Biochemist: The target is a SprT-like domain-containing protein from Porphyromonas, and the binder is a 77-residue minibinder.

Target sequence: MIITTDILAERFEEYNKLYFDDELPTPDFFLLKSYSKLGMFRFIEIPSRRKIKYVKILISCYYDWTEEQLRSVLVHEMIHYYVERNYFHNGQPQHGELFTNKMNELNEKYDLNITVVTDIDKFKVAKGSPILPRIAAFFTTLRY

Starting design: DEEDEEEEALLRRLSRLLDEEDFFNYDGDDDVVIELDADSPAGRAMRILIRRIGRLRVRAYAFDGKGPTLLTVTPKQ

Folding the sequences together gives this model.
Amino acid sequence: MIITTDILAERFEEYNKLYFDDELPTPDFFLLKSYSKLGMFRFIEIPSRRKIKYVKILISCYYDWTEEQLRSVLVHEMIHYYVERNYFHNGQPQHGELFTNKMNELNEKYDLNITVVTDIDKFKVAKGSPILPRIAAFFTTLRY
Amino acid sequence: DEEDEEEEALLRRLSRLLDEEDFFNYDGDDDVVIELDADSPAGRAMRILIRRIGRLRVRAYAFDGKGPTLLTVTPKQ
């Protein structure tokens, strides 16, 4: 599957209803141009108001995703959204107890395979995706 | 806790400026603090927002398969 932002929004809406009681407000979706990162969860935090704003979920477009792979990574980012939205935590690691407890709940209840770590080599590179180190070297050479 | 229009416009602008920047393209596996130049458009917007509403953090969790990486963006002091 070659992802688009429309596919991400559709899958987010589906998983939000199935796994998060439809509680998560729809974020902005972006295609991440990265071989090293599968996904990213980004936000602006306002501690004095106990609020996050301009929430964004990014998923790499350099891979040809299976449905299972996309669900696993997208729900991983949605767990971050859930934790940051519902628990204004102080000093906890981004994959600490709050994340792990929600992940284990979803995996047990819905038989999911959400993980903190995964092997990126298991992901198939999308046809026509550039090799990131070669692109970076190319742009650096052009500046000569 | 009602936000004014000027504050929301600045937050929206900061969000757009951060979307256009490639500094979240970090390949390390350690947590990192990214400092914005005070004279950059994003740095100026962030400083104004901090003066109006107090502490403000731009944060990201990058998933690289090895473990969590937290990226935090702050204005340079």

How does the binder sit?

Structural biologist: Its second strand pairs with the target's strand through F41, F43 and E45, and binder Y61 and F63 reach toward target H80 and H76. Its first helix lies against target I44, K53, Y54 and K56. The structures, like every verdict on binding, are computed rather than measured.

Biochemist: Take R12E+L18M+I53V. In the binder's helices, R12 rests on target Y54, L18 grazes R42, and I53 meets I46, S48 and R49.

Structural biologist: This mutant is predicted to be neutral, so the starting design stays. E12 still rests on Y54, M18 has no stable partner, and V53 loses only R49. The lost contacts seem dispensable.

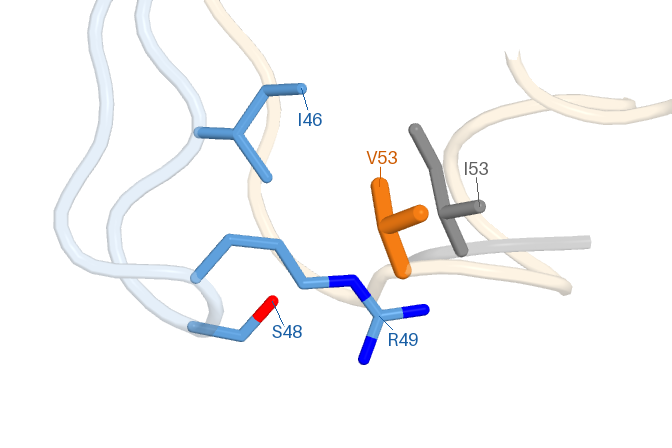
I53V beside target I46, S48 and R49, with the old side chain gray, the new one orange and the target blue. Each close-up shows one of several predicted models, with close polar atoms joined by dashes; a bond that most other predictions lack is treated as absent in the text.

Biochemist: What about I53L+F63P+T69V? Binder F63 hydrogen-bonds through its backbone to target L38 and G39 and packs against L38, V73, H76, V116 and T118. T69 brushes target Q94.

Structural biologist: Predicted affinity is far lower. The binder shifts, L53 keeps its contacts, V69 has no steady ones, and P63 touches only G39 and H76. Proline lacks an amide hydrogen for strand pairing, making it the likeliest cause.

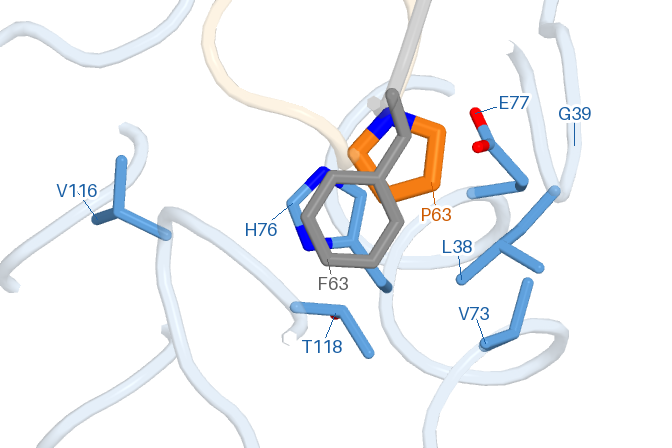
F63P with target L38, G39, V73, H76, V116 and T118.

Biochemist: And E7L+Y61H+A62E? Binder E7 forms a salt bridge with target R49, and A62 touches K37. Y61 pairs with target F41, nestles among F41, F43, H80, E84 and Q94, and hydrogen-bonds to E84.

Structural biologist: It is expected to hurt badly, and no reliable pose emerges. A smaller, more polar ring at 61 may fill that site poorly, but the substitutions cannot be separated.

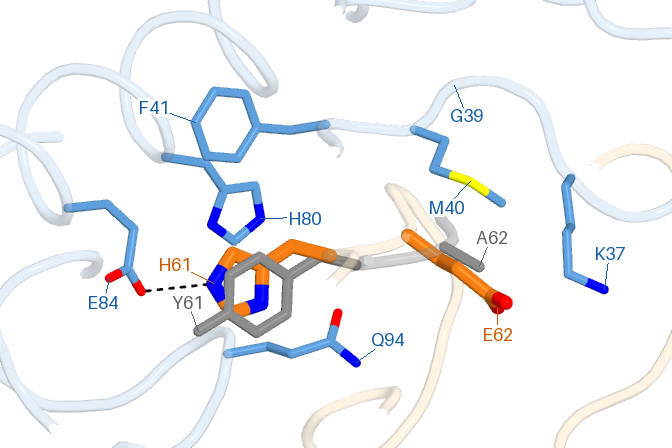
Y61H+A62E near target K37, F41, H80 and E84.

Biochemist: In D31E+R55Y+A60G, binder D31 hydrogen-bonds to target Q94, R55 leans on P47, and A60 sits against M40 and R42.

Structural biologist: Those are predicted to diminish binding. Y55 stays on P47, but E31 loses Q94 and G60 only skims F41 and R42. Glycine removes a packing methyl group and may loosen the strand.

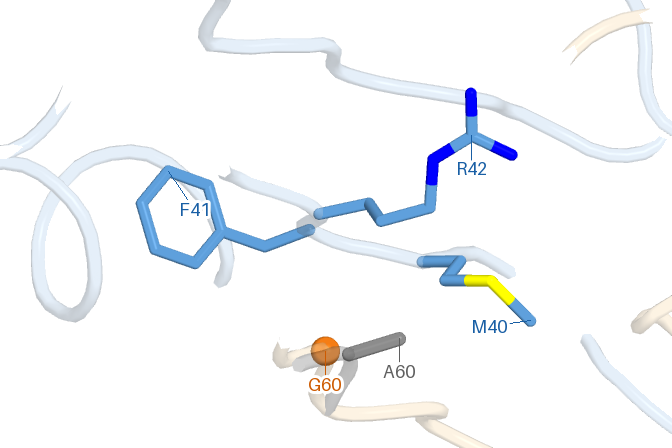
A60G with target M40, F41 and R42.

Biochemist: How does D19A+L56M+Y61F fare? Besides Y61, it changes binder D19, which touches target F30 and forms salt bridges with R42 and K56, and binder L56, which lies on target I44.

Structural biologist: It is predicted to be strongly deleterious. A19 retains only F30, M56 makes glancing contacts, and F61 packs as before but cannot hydrogen-bond to E84. The lost polar interactions plausibly matter, though none is tested alone.

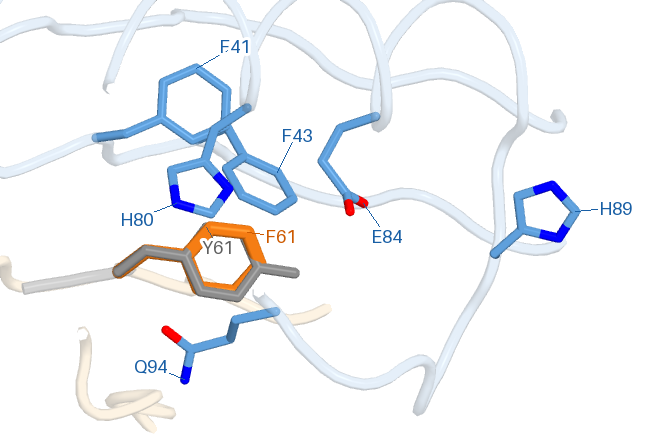
Y61F among target F41, F43, H80 and E84.

Biochemist: What does D64P do? That binder loop residue only brushes target S36, K37 and I120.

Structural biologist: Predicted affinity falls sharply, and the model finds no dependable pose. Position 64 lies between binder F63 and G65, which both make backbone bonds to the target, so proline's rigid ring probably distorts that stretch.

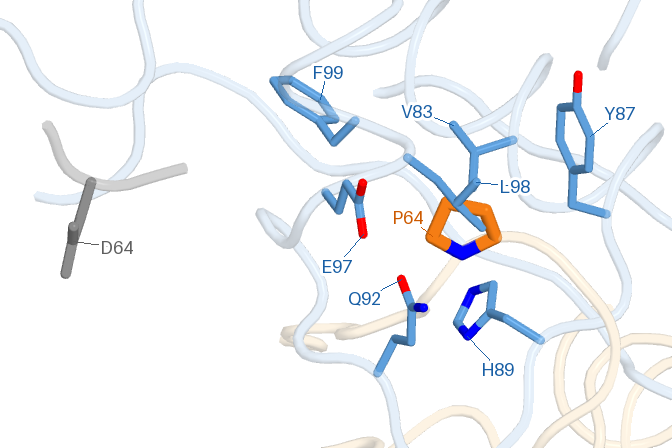
D64P overlaid on the earlier pose, with target V83, Y87, H89 and F99 drawn.

Biochemist: Consider R12T+Y61M+P68L. Binder R12 and Y61 sit as before, while P68, in the third strand, packs against target Q94 and H95 and makes a backbone bond to Q94.

Structural biologist: A large loss of binding is predicted, again without a trustworthy pose. Methionine offers neither tyrosine's ring nor its hydroxyl, which may explain it, though the other substitutions could contribute.

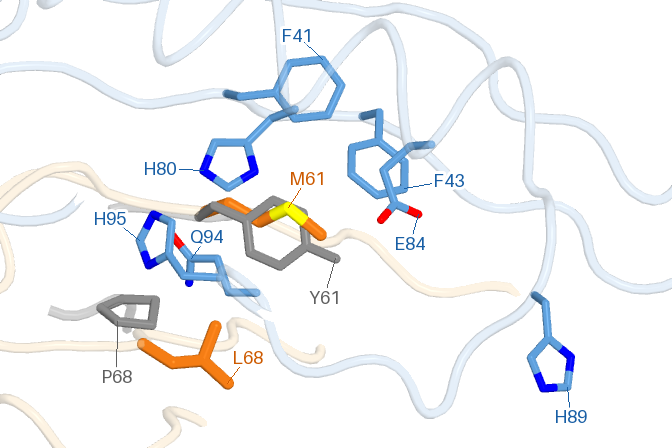
Y61M+P68L near target F41, H80, E84, Q94 and H95.

Biochemist: And R59L? Binder R59 pairs with target F43, lies on its ring, and forms a salt bridge with E45.

Structural biologist: That is expected to help, and it becomes the best design so far. L59 gives up the salt bridge but keeps the pairing and packing. Leucine probably suits the nonpolar ring better, and binder R57 still supplies a charge for E45.

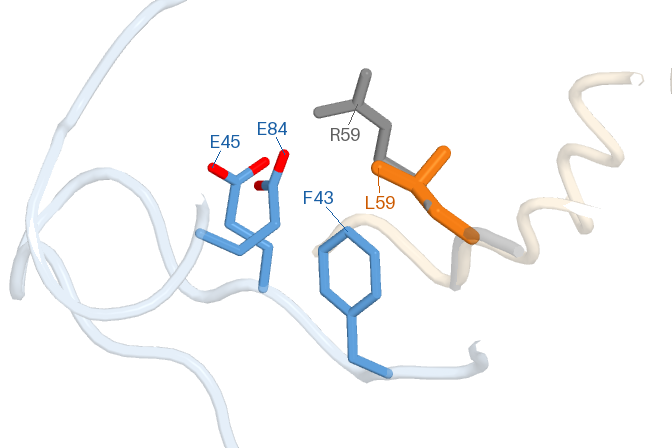
R59L with target F43, E45 and E84.

Biochemist: On that background, what of S15W+D19E+R55L? Binder S15 touches target Y54 and hydrogen-bonds to K56, D19 bridges to R42 and K56, and R55 meets P47.

Structural biologist: The mutant is predicted to diminish binding greatly and has no convincing pose. Tryptophan may be too bulky where the helix meets the target, or glutamate may misplace the charge.

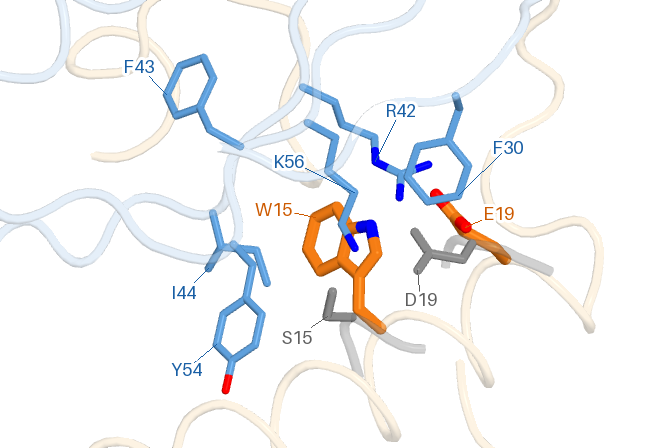
S15W+D19E overlaid on the earlier pose, near target R42, Y54 and K56.

Biochemist: Then I53L+P68D+L71I? Binder I53 contacts target I46 and S48, P68 rests on Q94 and H95, and L71 has no regular partner.

Structural biologist: Predicted affinity is higher, so all of these join R59L in the best design so far. L53 and I71 behave like their predecessors, while D68 hydrogen-bonds to target H76, H80 and H95. A carboxylate suits clustered histidines and is the likeliest source of the gain, despite the like charge of target E77 nearby.

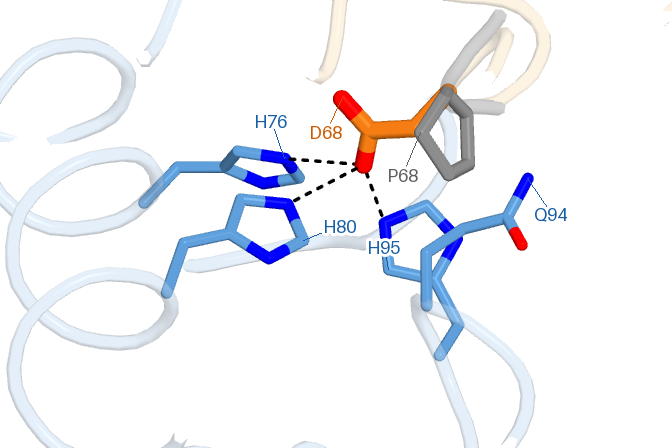
P68D with target H76, H80, Q94 and H95.

Biochemist: What happens with F24Y+R57F+D64L? Binder F24 packs against target M40 and R42, R57 has backbone and ionic bonds to E45, and D64 skims the target around K37.

Structural biologist: It is expected to hurt severely, with no credible pose to inspect. Phenylalanine at 57 would leave E45 without its remaining charged partner, but that is only one candidate explanation.

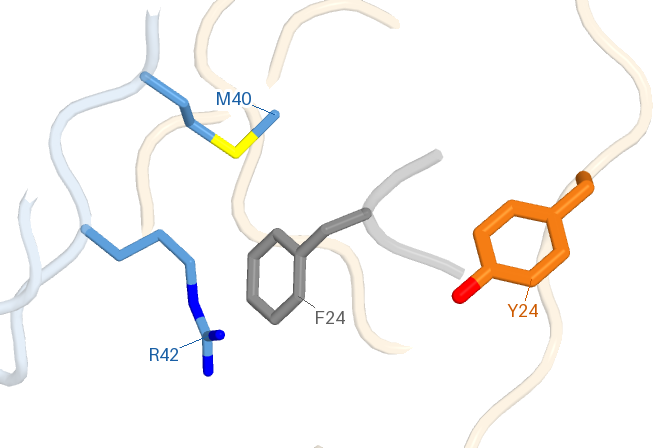
F24Y overlaid on the earlier pose, beside target M40 and R42.

Biochemist: And L18E+A60I+F63W? Binder L18 grazes target R42, A60 meets M40 and R42, and F63 occupies its pocket by V73 and H76.

Structural biologist: The combination is predicted to be deleterious. Yet E18 gains salt bridges to R42 and K56, I60 keeps its neighbors, and W63 adds a hydrogen bond to the backbone of target V116. The contacts do not explain the decline.

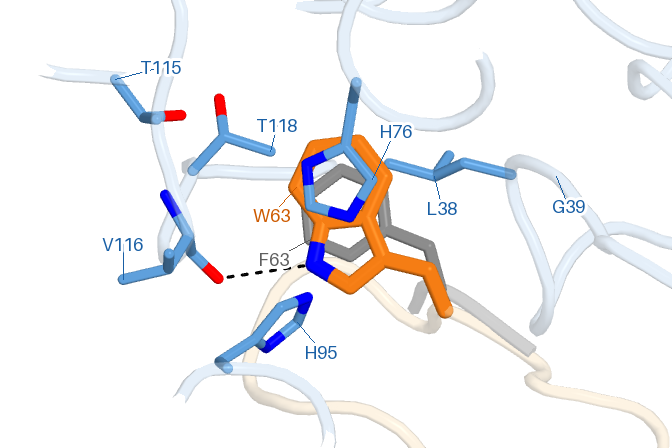
F63W with target L38, G39, H76, V116 and T118.

Biochemist: What about K66N, where the binder's loop lysine lightly touches target V116, V117 and T118?

Structural biologist: Predicted affinity is about the same, and it is not kept. N66 remains peripheral, which probably explains the tolerance, although binder G67 gains a backbone bond to V116.

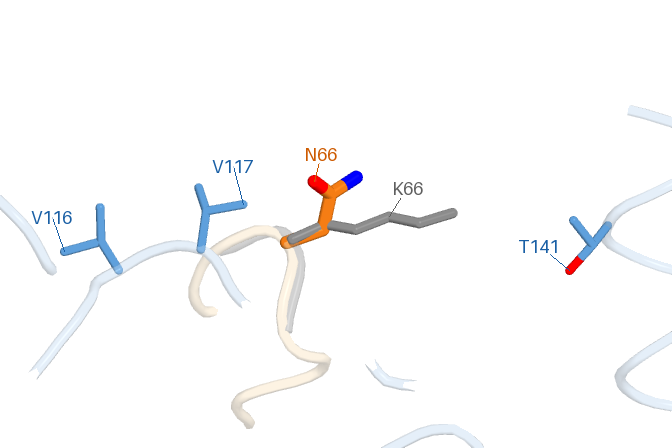
K66N near target V116 and V117.

Biochemist: And E8V? Binder E8 forms a salt bridge with target K53, and both hydrogen-bonds to and packs against Y54.

Structural biologist: It is expected to make little difference and is left out. V8 merely brushes Y54. The lost bonds may be worth little because water competes for them.

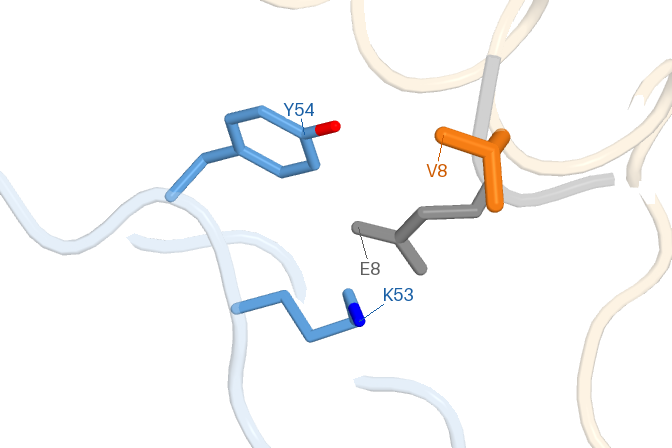
E8V with target K53 and Y54.

Biochemist: How about A62L+F63Y+K66R? Binder A62 touches target K37 and M40, F63 pairs with L38 and G39, and K66 hovers near V116.

Structural biologist: Predicted affinity is much lower. L62 moves to M40 and R42, R66 stays marginal, and Y63 takes over Y61's site by target F41, F43 and H80. The strand appears to slip out of register, perhaps because the larger side chains fit the original position poorly.

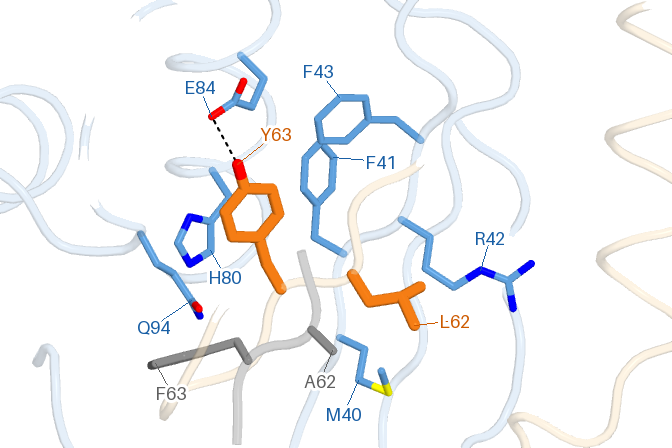
A62L+F63Y near target M40, F41, F43 and H80, with the old binder overlaid on the new pose.

Biochemist: Take E3I+R55E+D64N. Binder E3 has no lasting target contact, R55 leans on target P47, and D64 skims the area around K37.

Structural biologist: Together they are predicted to boost binding, and all enter the best design so far. I3 packs against target R49 and K53, while E55 and N64 sit much as their predecessors did. Isoleucine may gain by covering the nonpolar stems of those basic residues, though binder E7 loses its bridge to R49 and no substitution is isolated.

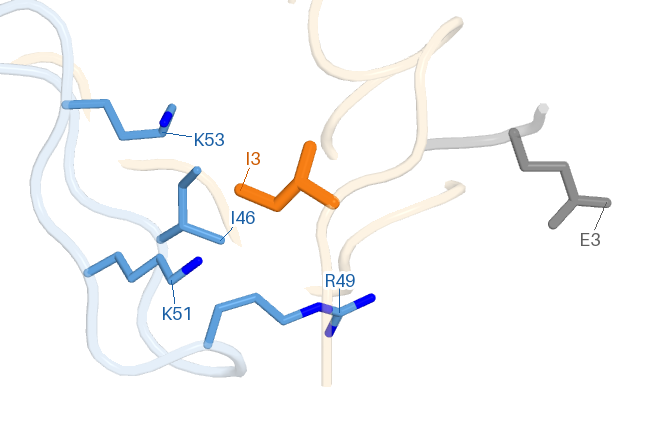
E3I near target I46, R49 and K53, with the old binder overlaid on the new pose.

Biochemist: What of F63Q, replacing the binder ring that lies against target L38, V73, H76, V116 and T118?

Structural biologist: It is predicted to be neutral, so phenylalanine stays. Q63 preserves the backbone bonds to L38 and G39, packs against G39 and H76, and hydrogen-bonds to target E77. That bond may offset the lost nonpolar packing.

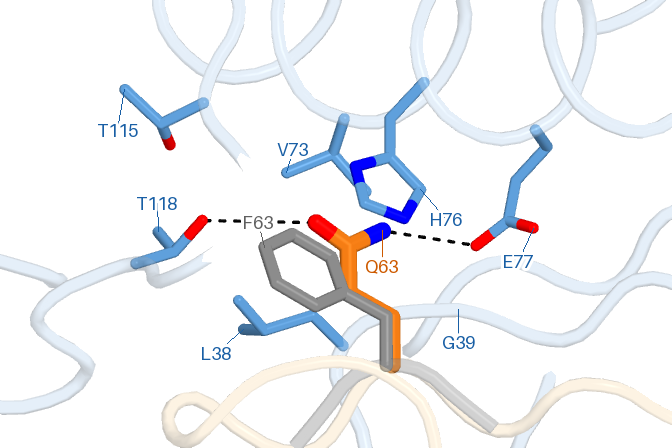
F63Q with target L38, G39, H76 and E77.

Biochemist: And E8R, reversing the binder charge that sits by target K53 and Y54?

Structural biologist: Predicted affinity hardly moves, and E8 stays. R8 loses the salt bridge and hydrogen bond and only grazes Y54. As with valine, this suggests that position 8 contributes little.

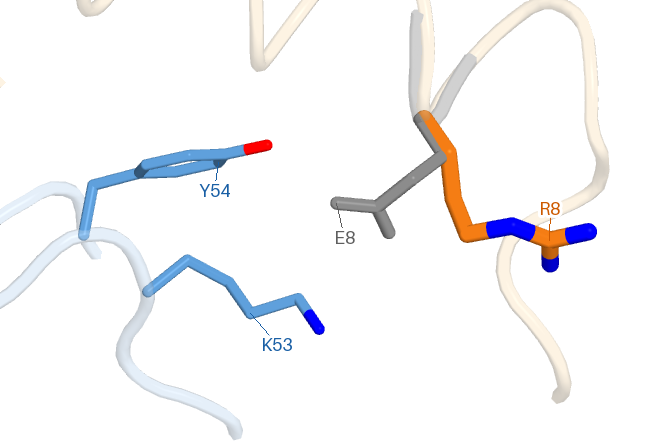
E8R with target K53 and Y54.

Biochemist: Which design comes out best overall?

Structural biologist: The one carrying E3I+I53L+R55E+R59L+D64N+P68D+L71I. Its predicted affinity is far higher than the starting design's, and its interface is modelled with confidence.

Final design: DEIDEEEEALLRRLSRLLDEEDFFNYDGDDDVVIELDADSPAGRAMRILIRRLGELRVLAYAFNGKGDTLITVTPKQ

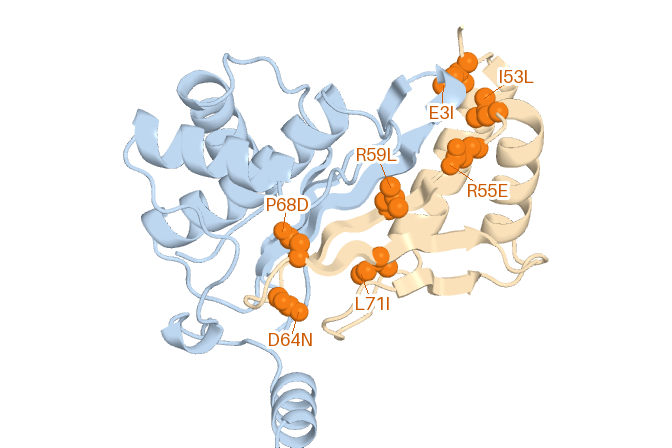
The final complex, with the target pale blue, the binder pale orange, and side chains that differ from the start as orange spheres.

Biochemist: So what does this target want from a binder?

Structural biologist: The predictions favor a strand, binder positions 57 to 63, paired in register with the target. Along it they favor leucine at 59 on target F43, tyrosine at 61 reaching E84, and either phenylalanine or glutamine at 63. Arginine at 57 and alanines at 60 and 62 are worth keeping, as are binder S15 and D19 beside target K56, though these changed only in combinations.

Aspartate at 68 facing the target's histidines and a nonpolar residue at 3 also look favorable, with the same caveat. Binder positions 8 and 66 appear permissive. The predictions argue against proline at 64 and probably 63, and against anything that disturbs the strand's pairing.